# A helical minibinder against a cyclic nucleotide-binding domain

The binder covers a largely nonpolar surface of a cyclic nucleotide-binding domain-containing protein from Actinomycetota, where short helices meet strands and loops. Structures and outcomes here are all computed, so each statement about binding is a prediction from a modelled interface.

Target: MADSFFSMFTPAEIAKISAAGTRVTLPEGWAPIGERTAADKAYIILSGEVSVRQHGQEIARLGEGDIMGEAALVRRSLRTASIVALTPLELIHFTDAAIERLSIEMPSFHDALEAVARERFPSEPGDQ

Starting binder, 64 residues: ESELEEFLKYMRRFLEEAFKEVEENNGGGGDDDDVVEEVKRTIIIIALIMYKRFLKYLRRRRRQ

A model of the two together, with the target as the first chain:
Amino acid sequence: MADSFFSMFTPAEIAKISAAGTRVTLPEGWAPIGERTAADKAYIILSGEVSVRQHGQEIARLGEGDIMGEAALVRRSLRTASIVALTPLELIHFTDAAIERLSIEMPSFHDALEAVARERFPSEPGDQ
Amino acid sequence: ESELEEFLKYMRRFLEEAFKEVEENNGGGGDDDDVVEEVKRTIIIIALIMYKRFLKYLRRRRRQ
């Protein structure tokens, strides 16, 4: 479980993922993803740490090599958690169009998003 | 330290393959050099993250 999100991909896939996003920085204390907002972007953390919060309660922390924003995209739902920078951040930002294109062109990217979402927020089989 | 040597060989190959992919998709037609260099810088950062994870793994084994 210590592997980063990046360990799921070949060098050529990493190049495509890198080209599809844009590096951005955010200050400590900023909230790049807000609870009850539309699922329209994702980020991968290149540097720093974030707090994942629901109803004001920290439920997880993410760091270098972790993707964030994946669950709402995979589930096609509103965000159920907010994300707050605990340190200055360097991120790769992906628009929803970039995520859609990557998922179509690179099925392994979609599979990786689903795997992360399942690990962090296990889906219930009981609706069946 | 043979694991370290194998990992460094892997990382060299990783970077060569990833840079080749970037150049074939962006650099071969006279595209903006700034775009290619920005993507390569992102790839280098990713490689450093992978290297840090590997060094942490080696540290845990030394305690054995």

The binder's first helix lies along the target's helical P11, A12, I14 and A15. Its second runs from target S18 and A19, past strand residues R23, L46 and I92, to F6 and the loops bearing S4 and E64. Substitutions are always in the binder. Each candidate is built from and compared with the reference, the best design so far, which begins as the starting binder.

## Candidate 1

A18->V/R41->A/I46->M is predicted to bind far more weakly, and yields no reliable complex. In the reference, binder A18 sits against target P11, and I46 against target F6 and I14. A larger or differently shaped side chain may disturb either fit, outweighing any relief from removing R41's positive charge beside target R23.

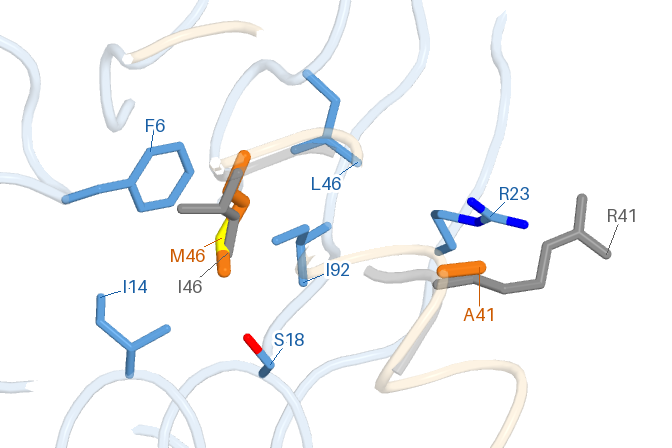
I46->M and R41->A near target F6, I14 and R23, with old side chains gray, new ones orange and target residues blue. Only one of the repeated predictions is pictured each time, with dashes for its possible hydrogen bonds; the description keeps to bonds found in a majority of the models.

## Candidate 2

With F14->S/V22->E, predicted binding is much weaker and the binder's placement is uncertain. Serine gives up the ring that covers target P11 and I14, while glutamate brings charge to where valine meets target A15. Both plausibly erode the first helix's nonpolar face.

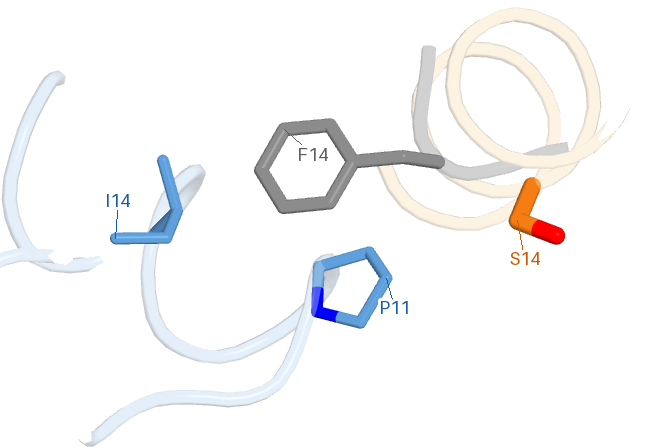
F14->S laid onto the reference pose, beside target P11 and I14.

## Candidate 3

F14->M/T42->S is also predicted to bind far more weakly. Methionine still reaches target P11 and I14. Serine keeps the hydrogen bond to target R23 but, lacking threonine's methyl group, loses target S18 and I92. That lost packing may matter, as may the missing ring; new contacts from binder E38 to target R23 and binder I49 to target G65 do not compensate.

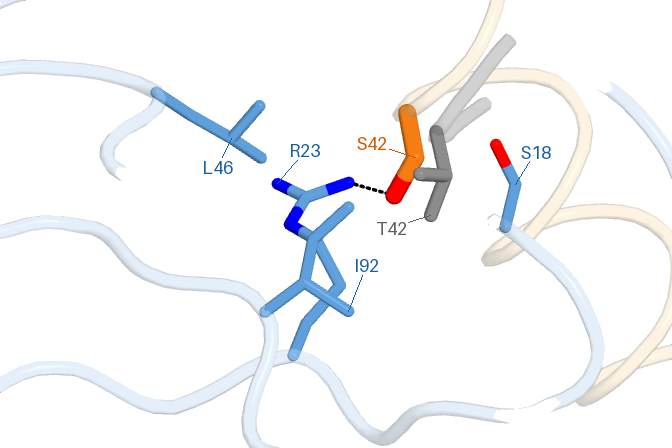
T42->S among target S18, R23, L46 and I92.

## Candidate 4

For E17->D/A18->L/R53->Q, the prediction is much weaker binding, with no dependable pose. Binder E17 and A18 both touch target P11 in the reference, and R53 hydrogen-bonds to the backbone of target A2 and E64. Leucine may crowd the proline, although the shorter side chains at 17 and 53 could also contribute.

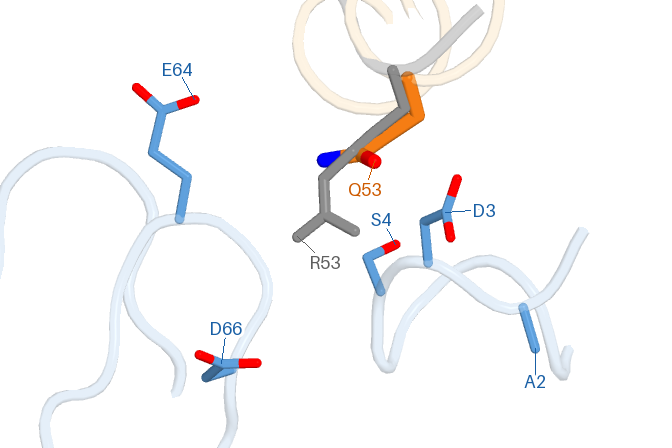
R53->Q near target A2, S4 and E64.

## Candidate 5

E38->S/V39->I/I45->A is predicted to bind about as tightly as the reference. Serine loses the salt bridge and backbone hydrogen bond to target R23, and alanine leaves R23 while keeping target L46. Isoleucine preserves the contacts with target S18 and A19, and binder I49 gains target G65. The salt bridge appears dispensable in this combination.

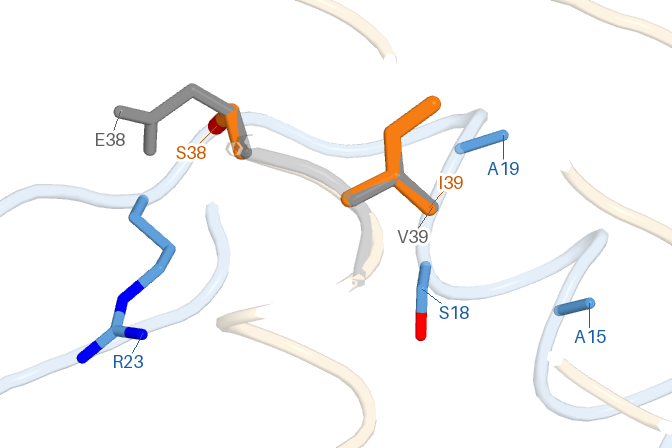
V39->I and E38->S beside target S18, A19 and R23.

## Candidate 6

E21->V/E38->Q/I43->V leaves predicted binding essentially unchanged. V21 meets target A12 and A15 as glutamate did, suggesting that this contact needs no charge. Q38 retains a hydrogen bond to target R23 without the salt bridge, and the shortened V43 only grazes target A15 and S18.

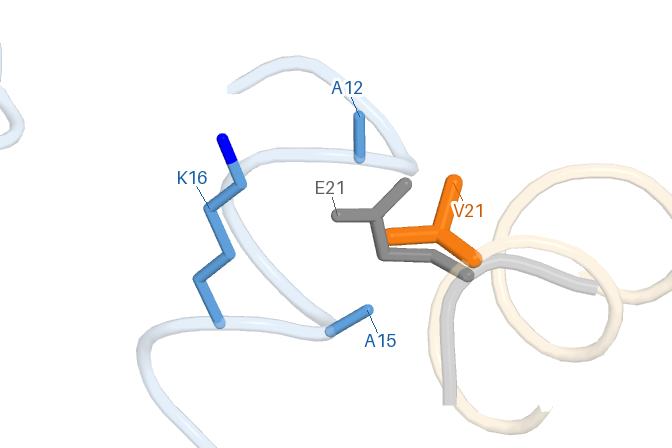
E21->V beside target A12, A15 and K16.

## Candidate 7

V39->M/I43->V/I49->H is predicted to bind far more weakly, and no convincing complex forms. Since candidate 6 tolerates V43, suspicion falls on the other substitutions. Histidine puts a polar ring where isoleucine meets target L46 and E64, and methionine may be too long for valine's place against target S18 and A19.

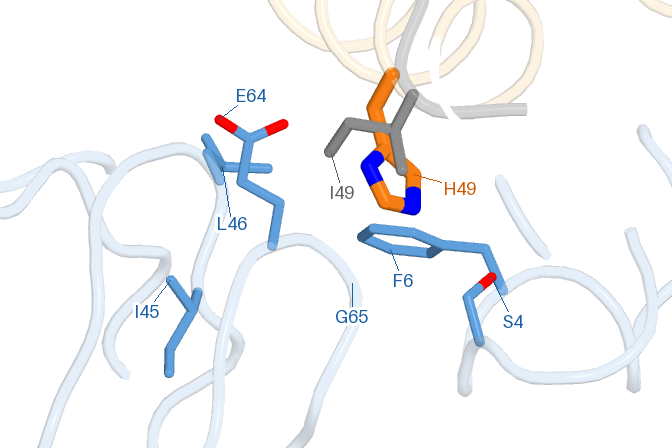
I49->H near target F6, L46 and E64.

## Candidate 8

N25->E/I43->V makes no appreciable difference to predicted binding. Asparagine has no lasting contact, whereas glutamate lies against target K16 and forms a salt bridge with it. V43 again loosens the contact with target A15. The effects may cancel, or an ion pair at the edge may be worth little against competing water.

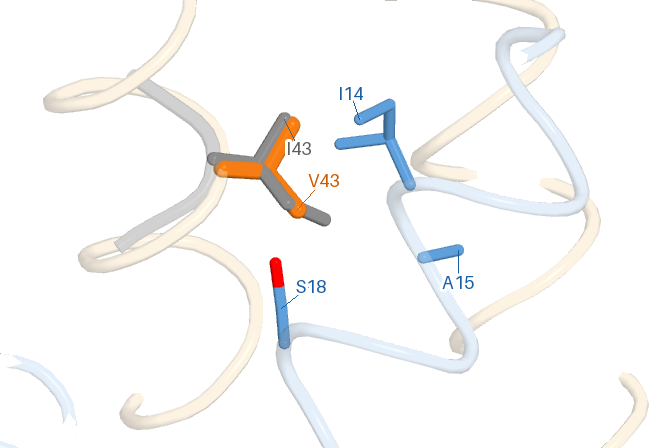
I43->V near target I14, A15 and S18.

## Candidate 9

Predicted binding holds level with E21->S/E38->R. Serine keeps target A12 but no longer reaches A15, and arginine makes no persistent contact where glutamate paired with target R23. Even charge reversal is tolerated, perhaps because the flexible side chain can turn toward solvent.

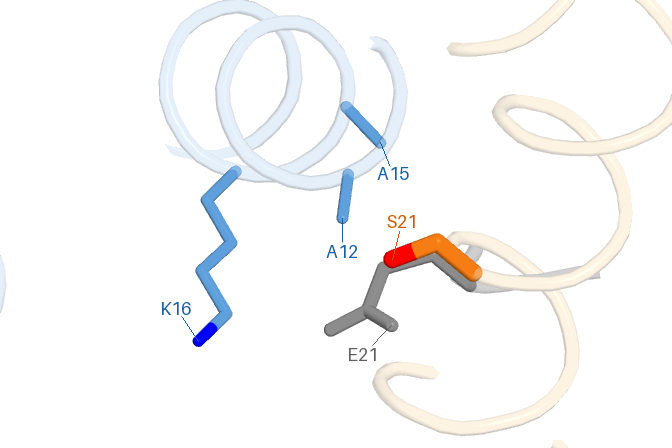
E21->S beside target A12 and A15.

## Candidate 10

A18->E/E21->A/I46->L is predicted to bind much more weakly, with the pose unresolved. Position 21 has already accepted a small residue, so the others are likelier causes. Glutamate adds bulk and charge against target P11, and leucine shifts the branch point of the side chain facing target F6 and I14.

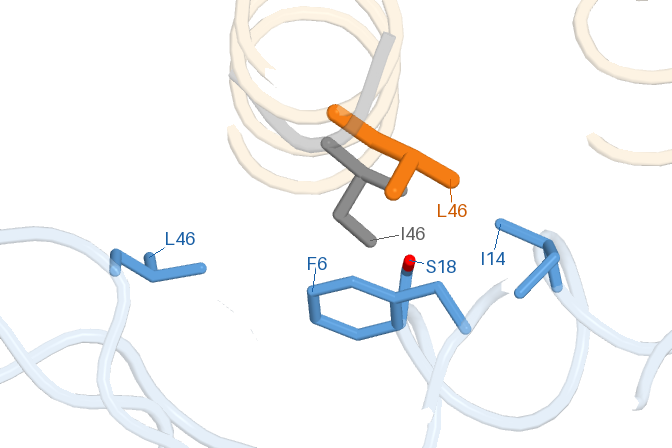
I46->L laid onto the reference pose, near target F6 and I14.

## Candidate 11

E21->Y/E38->D is expected to bind on a par with the reference. Tyrosine keeps target A12 and A15 and extends to K16, while aspartate preserves the salt bridge and backbone hydrogen bond to target R23. The added aromatic contact brings no evident benefit here.

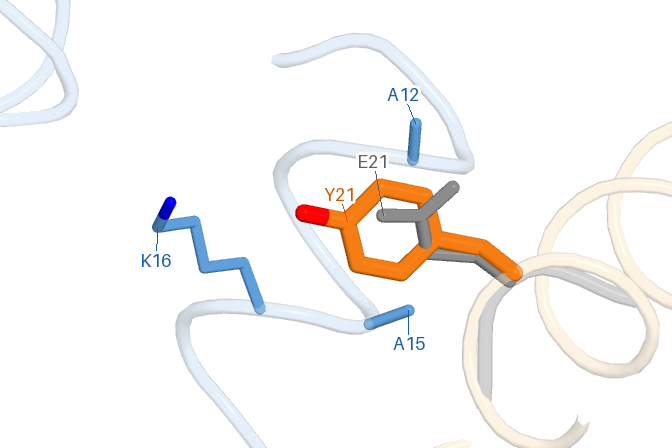
E21->Y beside target A12, A15 and K16.

## Candidate 12

I49->V/K52->R/R53->F is predicted to bind more tightly and becomes the reference. Valine retains target L46 and E64 and adds F6. R52 keeps the salt bridge to target E64 and also rests against that residue. Phenylalanine trades backbone hydrogen bonds for contact across target D3, S4, E64 and G65.

Nearby, binder I46 gains target I92, and binder K56 pairs with target E64. The second helix seems to seat more closely, though no single substitution can be credited.

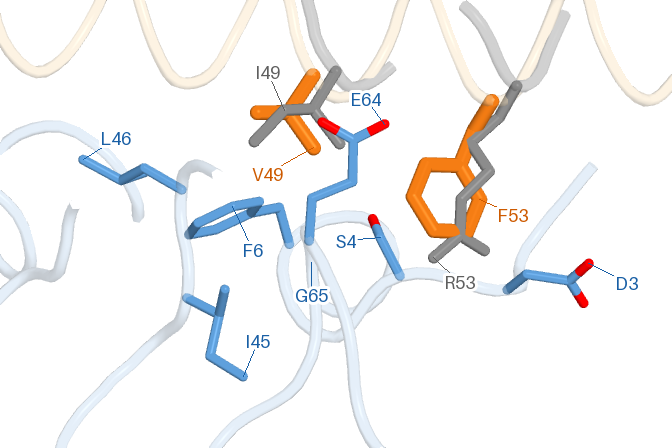
R53->F and I49->V among target D3, S4, F6, L46, E64 and G65.

## Candidate 13

With V22->N/V49->K, the binder is predicted to bind far more weakly and finds no trustworthy placement. Asparagine replaces a nonpolar contact with target A15. Lysine could in principle pair with target E64, but its length and charge probably suit the space beside target F6 and L46 poorly.

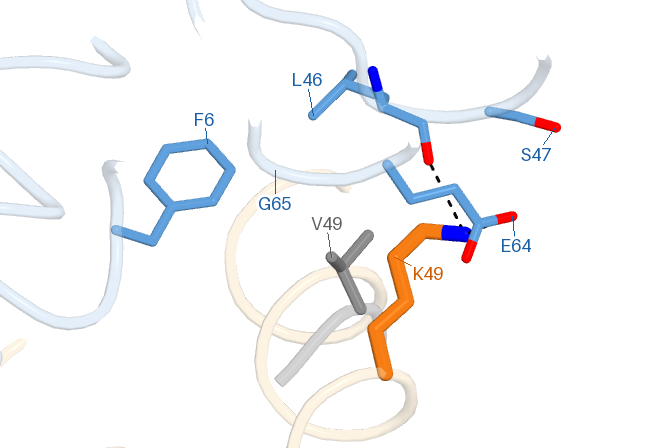
V49->K near target F6, L46 and E64.

## Candidate 14

E17->S/A18->R/I45->V gives much weaker predicted binding and no reliable pose. Serine shortens one contact with target P11, and arginine greatly enlarges another. Valine trims the side chain facing target R23 and L46, but candidate 5 tolerates even alanine there. Crowding at 18 would fit every replacement so far, although none is tested alone.

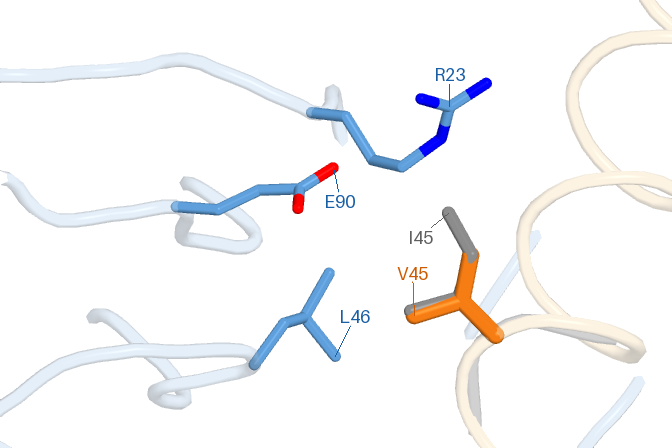
I45->V laid onto the reference pose, near target R23 and L46.

## Candidate 15

E17->F/V49->R/R52->Y is predicted to bind far more weakly, without a credible complex. Tyrosine cannot keep the salt bridge to target E64, and phenylalanine adds bulk by target P11. Arginine at 49, like histidine and lysine before it, brings a large polar group toward target L46, a plausible shared problem.

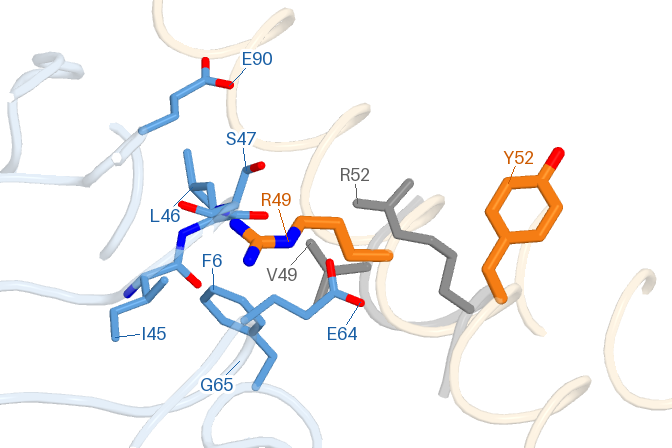
R52->Y and V49->R laid onto the reference pose, near target F6, L46 and E64.

## Candidate 16

N25->M/K56->R is predicted to bind more tightly, so both substitutions join those of candidate 12 in the reference. Asparagine only brushes target K16, while methionine settles against it, presumably along the lysine's hydrocarbon stem. R56 keeps the salt bridge to target E64 using a broader charged group. Either change could supply the gain.

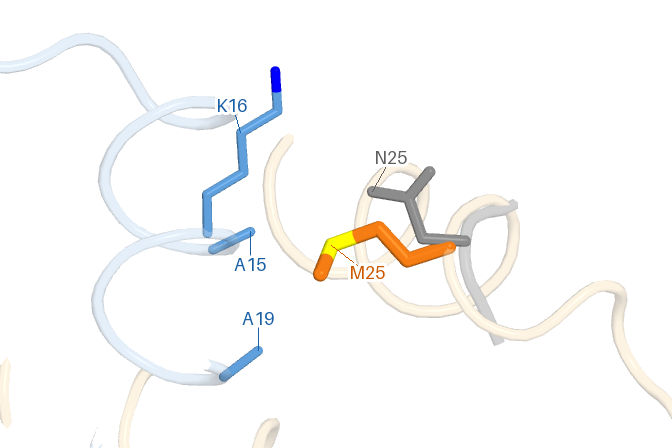
N25->M beside target A15, K16 and A19.

## Candidate 17

E6->R/F53->R is predicted to bind about as tightly as the reference, which stays. Binder position 6 makes no lasting contact in either form. R53 exchanges the ring's broad loop coverage for hydrogen bonds to the backbone of target A2 and E64, still touching S4. Binder R52 loses its packing against target E64. The two ways of engaging these loops appear comparable.

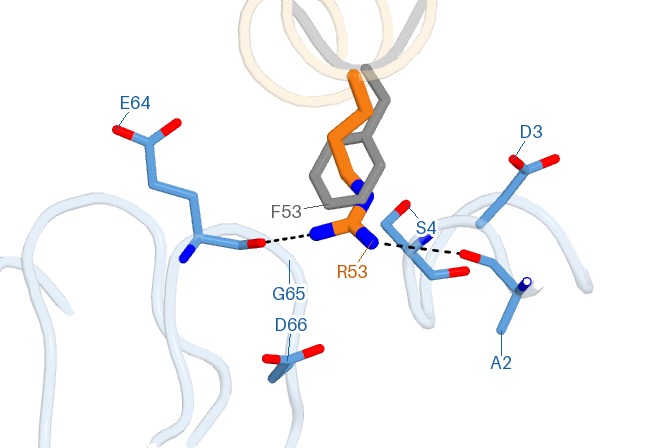
F53->R among target A2, D3, S4, E64 and G65.

## Candidate 18

For V22->I/I43->Q, predicted binding is far weaker and the pose is undetermined. Both original side chains meet target A15. Isoleucine may overfill that space, and glutamine introduces a polar amide where only aliphatic residues have been tolerated.

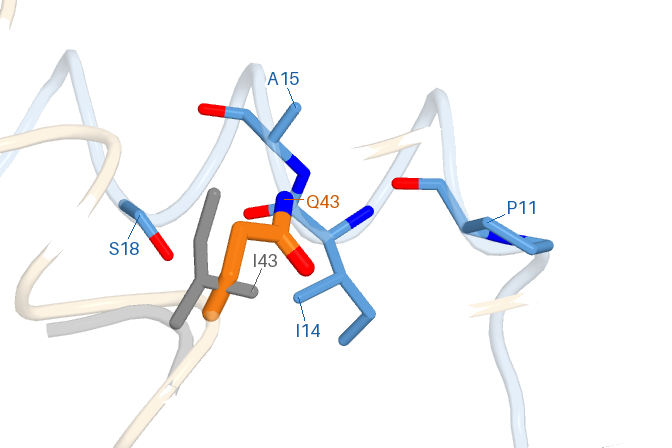
I43->Q laid onto the reference pose, near target I14, A15 and S18.

## Candidate 19

L15->K/I45->A/F53->R is predicted to bind more weakly. Binder position 15 stays off the target, and A45 loses target R23 while keeping L46. R53 gives up the ring's coverage but hydrogen-bonds to the backbone of target D3 and E64 and forms a salt bridge with D3. Binder F14 gains target T10, and R52 gains a backbone hydrogen bond to target L46.

A45 and R53 each appear in earlier neutral candidates, so the contacts do not settle the cause. Small losses may add up, or K15 may disturb the binder's own fold.

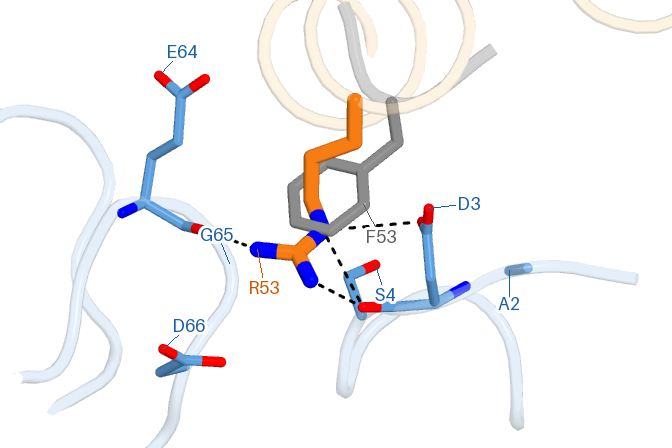
F53->R near target D3, S4 and E64.

## What the target favors

The best design is candidate 16, which carries N25->M/I49->V/K52->R/R53->F/K56->R. It is predicted to bind more tightly than the starting binder, with a confidently modelled interface.

Final binder: ESELEEFLKYMRRFLEEAFKEVEEMNGGGGDDDDVVEEVKRTIIIIALVMYRFFLRYLRRRRRQ

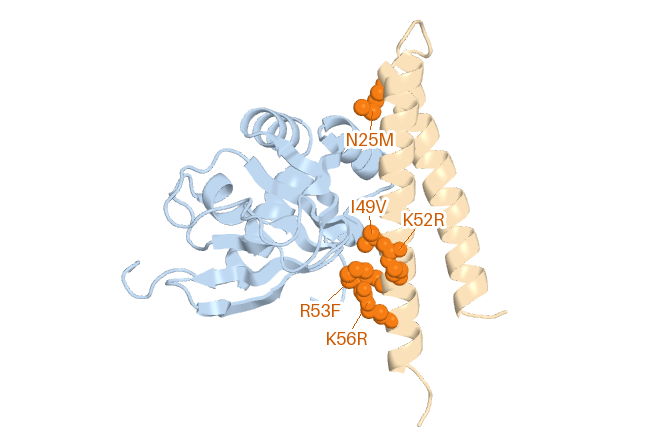
The whole final complex, with the target pale blue, the binder pale orange and side chains that differ from the start as orange spheres.

The predictions favor a closely fitted nonpolar core, though the combined substitutions make each position's preference an inference. On the first helix, that means F14 over target P11 and I14, small A18 against P11, and V22 against A15. On the second, it means compact aliphatic residues at 39 and 43, T42 both packing and hydrogen-bonding to target R23, and I46, V49 and M50 around target F6.

Around that core, the best predicted binding comes with methionine at 25 along target K16, arginines at 52 and 56 paired with target E64, and phenylalanine at 53 across the loops, where arginine can also serve. Binder positions 21 and 38 accept varied chemistry, and the salt bridge to target R23 appears optional.

The predictions argue against enlarging binder position 18, replacing F14, V22 or I46, trimming T42, or putting large polar side chains at 43 or 49. Keeping E17 is also prudent, since every candidate that replaces it is predicted to bind far more weakly.